Side-chain changes in a minibinder against a zinc ribbon domain-containing protein

A lone arginine stands out among the acidic and hydrophobic side chains of a mostly helical site on the target, a zinc ribbon domain-containing protein from Oscillospiraceae. All structures and binding outcomes here come from computation, and none is measured.

Target sequence: MRILDQAVSGAKQVLDTAGRKTGTAVELSRLKLQLMQLRSQVQSTYERIGTLTYEQQKTGTDNYDLIVICIQEVDELLVEINEINARISEIKDGVVCARCHTVNPAGTAYCKSCGNRLKKSKEKE

Starting binder, a 70-residue minibinder: NSSSSSSAAVSSSERARVRRKLNSAMIDEILAIRKAGGGHLSREAVLRILRAYAKLFESLSDEEMRKILQ

Backbone model:
């Protein structure tokens, strides 16, 4: 009995793990890499703003139009960073459906895609 | 939402990346032109370059954007 139960349990764990790794771990890794790249771009853009500002102060060169473009880029990058962080938080706090592997918002009782009852919420009341 | 067998369109995120690459090249070009001219480049010339790059970005096809990204 233990060998059969062990085989069935092992098969269930492989299926569950594969589903989670495919849907959650891969997506989280992609988002974290994207976040790191966006943060690097923010730093590079800040450096350019600093260079343009320094040159303007030291030489009297008018870099205003260029600085404004760089500021707009930083604003855009920060919005994208916020969206990525929100997506990461949603995935970490979300519930993965064991049947269809759809990520559902925390606190959802039934999967929005297939209607399967969700296993457990990580949300605290 | 199109899930048919067509090539993936350039996403809004990818378009933003292209715009940022073009802006970086534009700023480098403006600074290089000003350095070559002894530190002098009129604001009108700068604005003309800015407008040319904006027009270029709006004219790019999805394929051209993909080439710029890779």
């Amino acid at each position: 009995m233990r060998i059969l139960d062990q085989a069935v349990s092992g098969a269930k764990q492989v299926l569950d793990t594969a589903g989670r790794k495919t849907g959650t771990a891969v997506e989280l890794s992609r988002l974290k890499l994207q976040l790191m790249q966006l943060r690097s771009q923010v730093q590079s853009t800040y450096e350019r703003i600093g260079t343009l500002t320094y040159e303007q102060q030291k030489t009297g060169t008018d870099n205003y139009d260029l600085i404004v473009i760089c500021i707009q880029e930083v604003d855009e990058l920060l919005v994208e960073i916020n969206e990525i962080n929100a997506r990461i938080s949603e995935i970490k706090d979300g519930v993965v459906c064991a049947r269809c592997h759809t990520v559902n918002p925390a606190g959802t009782a039934y999967c929005k895609s297939c209607g399967n009852r969700l296993k457990k919420s990580k949300e605290k009341e | 939402n199109s899930s048919s067998s067509s090539s993936a369109a350039v996403s809004s995120s990818e378009r933003a990346r292209v715009r940022r690459k073009l802006n970086s090249a534009m700023i480098d070009e403006i600074l290089a032109i000003r350095k070559a001219g002894g530190g002098h480049l009129s604001r009108e010339a700068v604005l003309r370059i800015l407008r040319a790059y904006a027009k270029l970005f709006e004219s790019l096809s999805d394929e051209e954007m993909r080439k710029i990204l890779q």

The binder meets the site with two helices. Each variant is made from, and compared with, the current lead, which at first is the starting design.

Arg19Asn/Asp28Leu changes two residues on binder helix 1, where Arg19 forms a salt bridge with target Glu76 and Asp28 forms one with target Arg48. Predicted binding is much weaker, and no reliable complex emerges. Neither replacement is charged, so losing either bridge, or both, could be responsible.

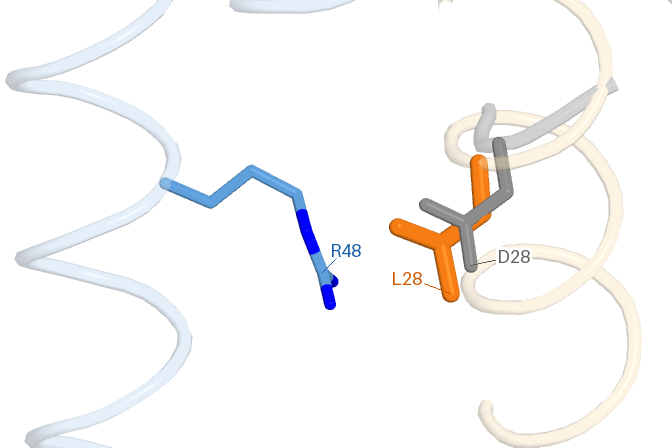
Asp28Leu beside target Arg48, with the old side chain in gray, the new one in orange and target residues in blue. The close-ups each come from a single predicted structure, whose polar contacts are dashed; some don't hold up in repeat predictions, and the text doesn't count them.

Arg19Tyr/Ile27Tyr replaces the same arginine along with Ile27, which lies against target Arg48 and Leu66. This variant is predicted to bind far worse and has no well-defined pose. Tyrosine cannot supply the charge at 19, and its hydroxyl may be awkward to bury at 27.

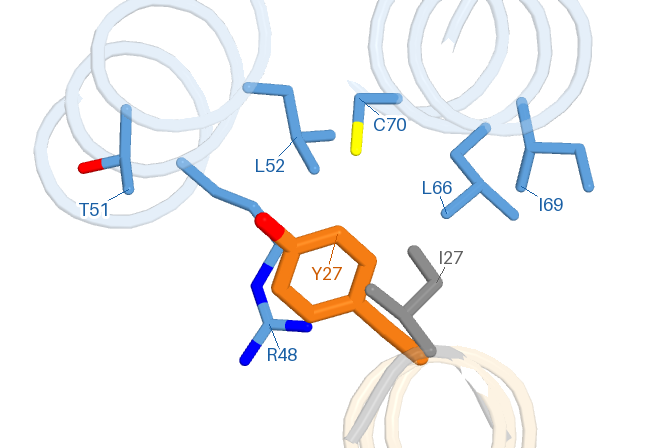
Ile27Tyr, overlaid on the earlier pose, near target Arg48, Leu66, Ile69 and Cys70.

Ile27Phe/Val46Gln/Leu50Met pairs a change at 27 with two on helix 2, where Val46 grazes target Leu66 and Leu50 rests on target Ile69. The set is expected to enhance affinity and becomes the current lead. Phe27 keeps Arg48 and Leu66 and also reaches target Ile69 and Cys70. Gln46 brushes target Asp62 and Leu66, Met50 settles on target Asp65 and Leu66, and binder Leu31 loses its packing on target Leu52. The larger ring plausibly covers the hydrophobic patch more fully, though any of the changes may contribute.

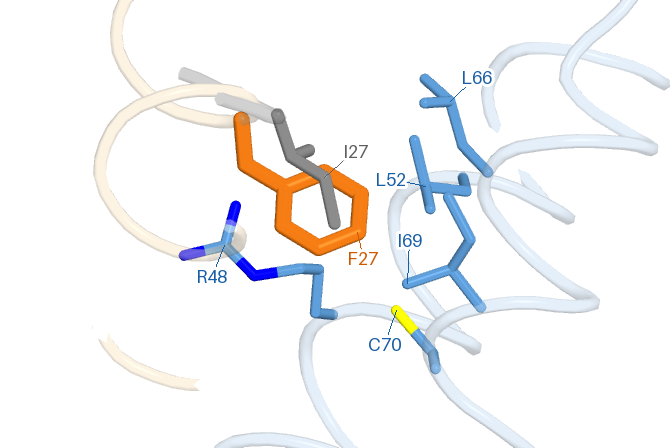
Ile27Phe among target Arg48, Leu52, Leu66, Ile69 and Cys70.

Ala16Ser/Arg34Gly alters Ala16, in slight contact with target Glu76, and Arg34, which hydrogen-bonds to Asn63 in a target loop. Predicted binding is essentially unchanged, and the current lead stays. Ser16 still grazes Glu76, while Gly34 makes no lasting contact. Binder Asn23 loses its packing on Ile69, but binder His40 now meets target Glu55 and Thr61, and binder Arg43 packs against Asp62, which may compensate.

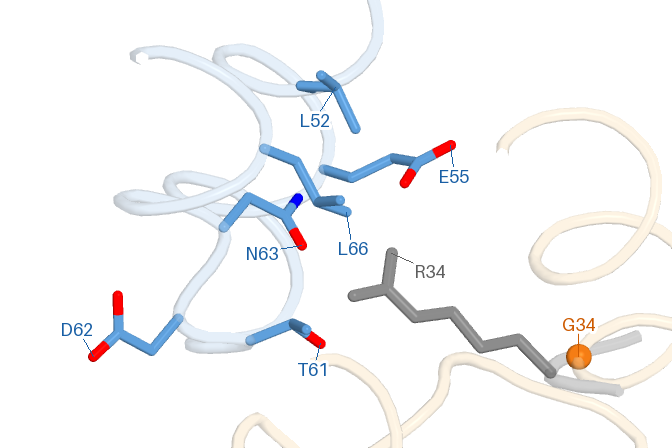
Arg34Gly near target Glu55, Thr61, Asp62 and Asn63.

Arg19Glu/Asp28Ala/Arg34Gln changes the partners of target Glu76 and Asn63, together with Asp28, now only in light contact with Arg48. The variant is a much poorer predicted binder, with no dependable pose. Since removing Arg34 was tolerated earlier, a likelier cause is Glu19, which would put a negative charge opposite Glu76.

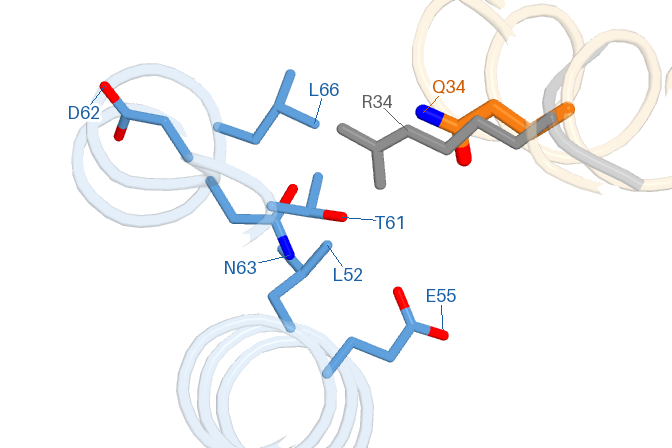
Arg34Gln, overlaid on the earlier pose, near target Glu55, Thr61 and Asn63.

Phe27Ile/Gln46Ala exchanges the ring spanning target Arg48, Leu66, Ile69 and Cys70, and the glutamine brushing Asp62 and Leu66. It is predicted to bind worse. Ile27 packs only on Arg48, and Ala46 has no persistent contact. Binder Ser24 gains a hydrogen bond to Arg48 and Leu31 returns to Leu52, but these apparently do not make up for the lost coverage.

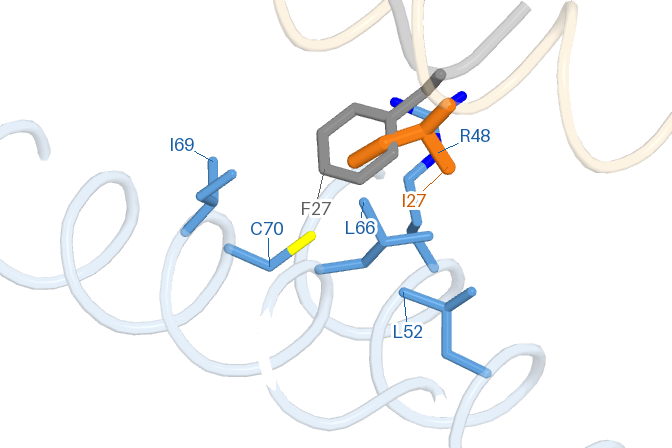
Phe27Ile among target Arg48, Leu66, Ile69 and Cys70.

In Asn23Leu/Arg43His, the original Asn23 packs on target Ile69 and Glu73 and hydrogen-bonds to the latter, while Arg43 on helix 2 forms salt bridges with target Asp62 and Asp65. The pair is expected to reduce affinity. Leu23 retains only Ile69, and the shorter, largely neutral His43 just reaches Asp65. Both positions give up polar interactions with acidic residues, a likely source of the decline.

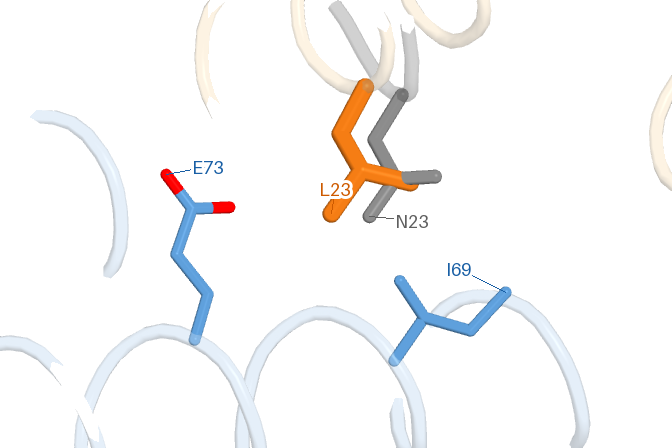
Asn23Leu beside target Ile69 and Glu73.

Arg43Tyr/Gln46Glu changes the arginine bridging target Asp62 and Asp65 and the nearby glutamine that skims Asp62 and Leu66. Predicted binding is far weaker, and the binder cannot be placed with confidence. Removing a positive charge and adding a negative one probably makes helix 2 repel this acidic region.

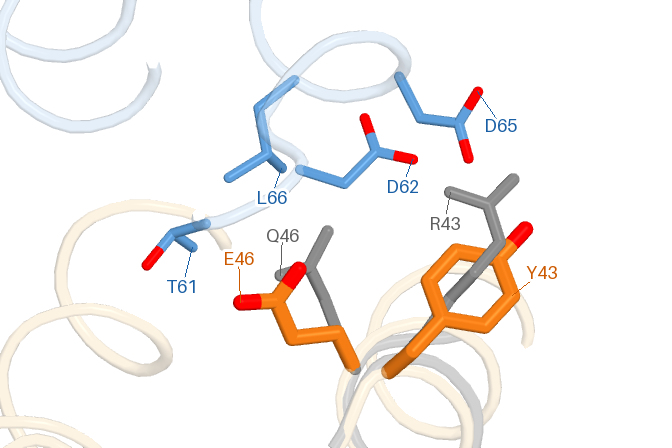
Arg43Tyr/Gln46Glu, overlaid on the earlier pose, near target Asp62, Asp65 and Leu66.

Arg19Glu/Arg43Thr replaces an arginine on each helix, one paired with target Glu76 and the other with Asp62 and Asp65. This is expected to reduce affinity sharply, and no credible pose results. The binder would lose charge pairing at both ends of the site and gain a repulsion at Glu76.

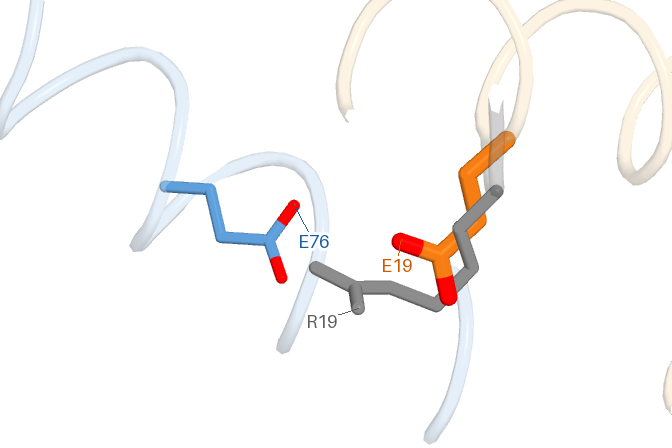
Arg19Glu beside target Glu76.

Phe27Leu/Arg43Thr combines that change at the aspartate pair with one at the ring covering the target's hydrophobic patch. The variant is a poorer predicted binder. Leu27 holds Arg48 and Leu66 but not Ile69 or Cys70, Thr43 makes no sustained contact, and binder Met50 leaves Asp65. A pose survives with Thr43 here, which suggests that Glu19 contributed to the larger loss in the previous variant.

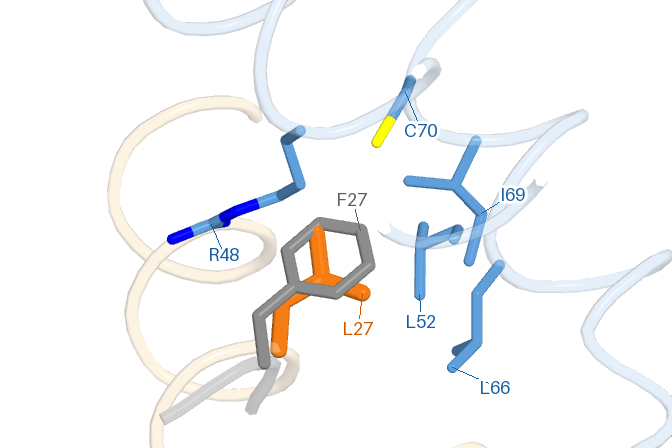
Phe27Leu among target Arg48, Leu66, Ile69 and Cys70.

Leu31Phe/Arg43Lys alters Leu31, which only skims target Arg48 and Glu55, and again the arginine bridging Asp62 and Asp65. Predicted binding is stronger, and this variant becomes the current lead. Phe31 packs on target Leu52, and Lys43 preserves the salt bridges. The added hydrophobic contact is the more evident explanation, although the changes are not tested separately.

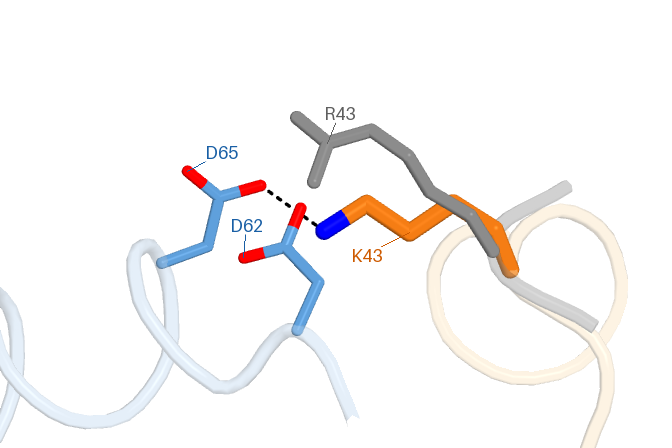
Arg43Lys beside target Asp62 and Asp65.

Asn23Leu/Phe27Leu changes the hydrogen-bond partner of target Glu73 and, one turn along, the ring spanning Arg48 to Cys70. It is predicted to bind worse. Leu23 moves to target Gln72, and Leu27 to Ile69, Cys70 and Glu73. On the binder, Ser24 gains a hydrogen bond to Glu73, Asp28 a salt bridge to Arg48, and Arg20 packs on Glu76 instead of Glu73. Arg34 loses Asn63 and Lys43 loses Asp62. The binder appears to slide along the site, away from the target loop.

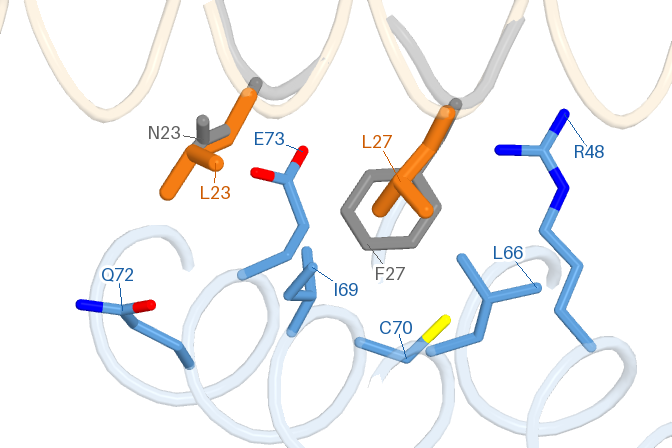
Asn23Leu/Phe27Leu, with the old binder overlaid on the new pose, near target Ile69, Cys70, Gln72 and Glu73.

Phe27His/Lys43Leu replaces the ring on the target's hydrophobic patch and the lysine paired with Asp62 and Asp65. Predicted binding is much weaker, with no trustworthy pose. A polar ring now faces nonpolar surface and a nonpolar side chain faces acids, and either mismatch could matter.

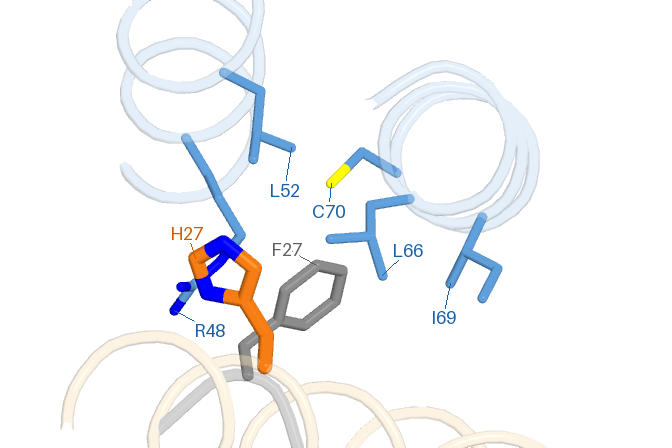
Phe27His, overlaid on the earlier pose, among target Arg48, Leu66, Ile69 and Cys70.

Ala16Lys/Asn23Asp/Phe27Met changes Ala16, now packed on target Glu76, along with the partner of Glu73 and the ring on the patch. The combination is expected to reduce affinity. Lys16 only grazes Glu76, and Asp23 keeps Ile69 but brings a like charge close to Glu73. Binder Asp28 gains a salt bridge to Arg48, while Gln46 loses Leu66. Met27 reaches the same residues as phenylalanine, so the repulsion at 23 is the more apparent liability.

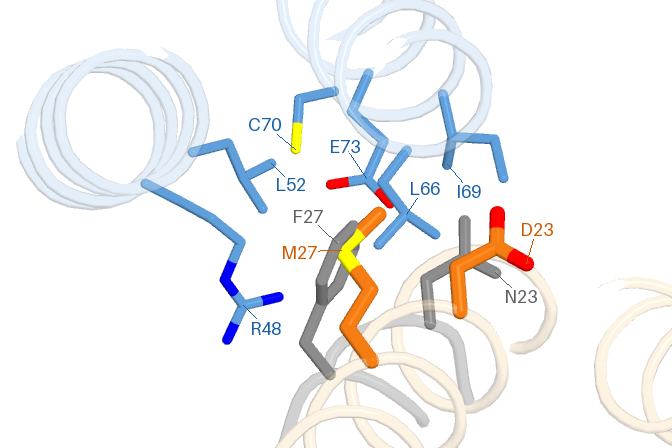
Asn23Asp/Phe27Met near target Arg48, Leu66, Ile69, Cys70 and Glu73.

Ser13Ile/Ile33Ala alters Ser13, in faint contact with target Glu80, and Ile33, which has no regular target contact. The variant is predicted to bind better and becomes the current lead. Ile13 packs on Glu80, possibly against the nonpolar stem of its side chain, which would extend the interface. Ala33 stays clear of the target, so the contacts cannot explain any part it plays.

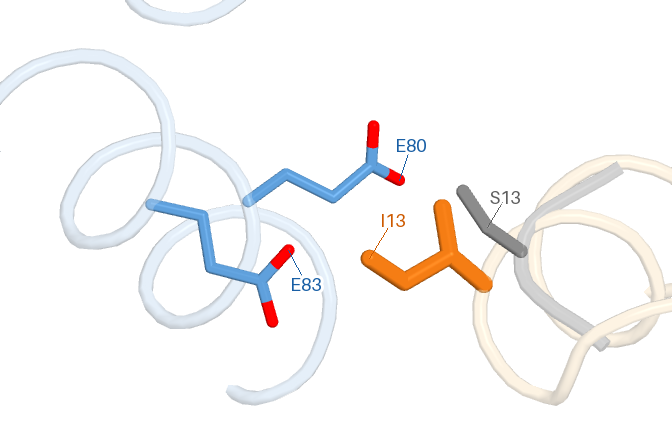
Ser13Ile beside target Glu80 and Glu83.

Arg20Lys/Phe27Gln changes the ring on the patch and Arg20, which packs on target Glu73 and Leu77 and forms salt bridges with Glu76 and Glu80. It is a far poorer predicted binder, and its placement is uncertain. Lysine keeps the charge but may not span the glutamates as arginine's broad tip does, while glutamine is probably too polar for the patch.

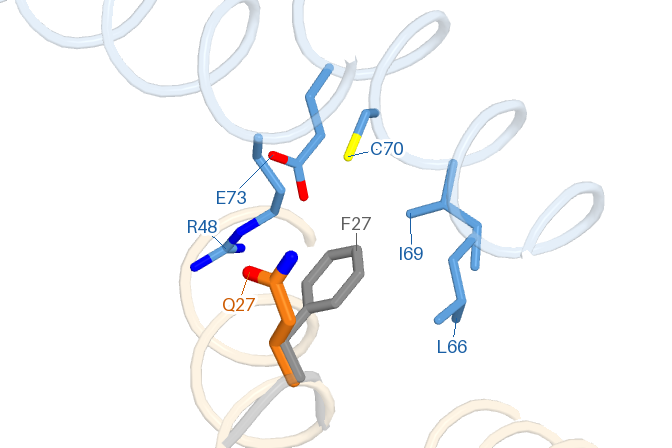
Phe27Gln, overlaid on the earlier pose, among target Arg48, Leu66, Ile69 and Cys70.

The best design overall carries Ser13Ile/Ile27Phe/Leu31Phe/Ile33Ala/Arg43Lys/Val46Gln/Leu50Met. It is predicted to bind far better than the start, with a confidently modelled interface.

Final binder: NSSSSSSAAVSSIERARVRRKLNSAMFDEIFAARKAGGGHLSKEAQLRIMRAYAKLFESLSDEEMRKILQ

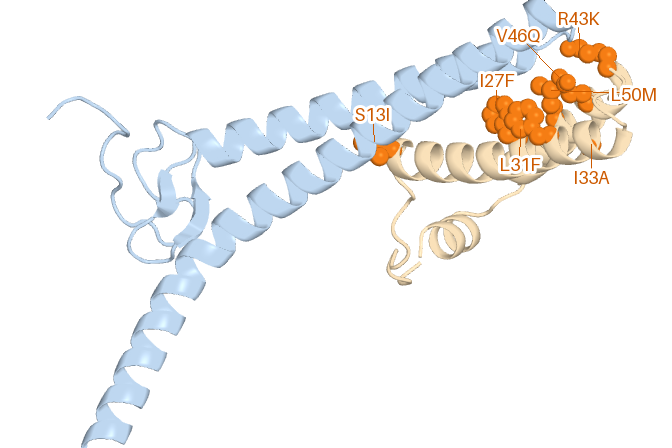
The final complex, with the target in pale blue, the binder in pale orange and side chains that differ from the start as orange spheres.

For this target, the predictions favor a hydrophobic center flanked by positive charge, though every variant combines changes and individual roles are inferred. At the center, they favor phenylalanine at binder position 27, covering target Arg48, Leu66, Ile69 and Cys70. Binder Met26, Ile30, Gln46 and Met50 add packing on Ile69 and Leu66, and Phe31 covers Leu52.

On one flank, they favor binder Arg19 and Arg20 against target Glu76 and Glu80, supported by Arg17 and the packing of Ile13 and Ala16, with a neutral hydrogen-bonding Asn23 facing Glu73. On the other, they favor lysine or arginine at 43 for target Asp62 and Asp65. Binder Arg34 reaches Glu55 and Asn63 but appears less important. The predictions argue against losing the positive charge at 19 or 43, placing acids at 19, 23 or 46, and putting smaller or more polar side chains in place of Phe27.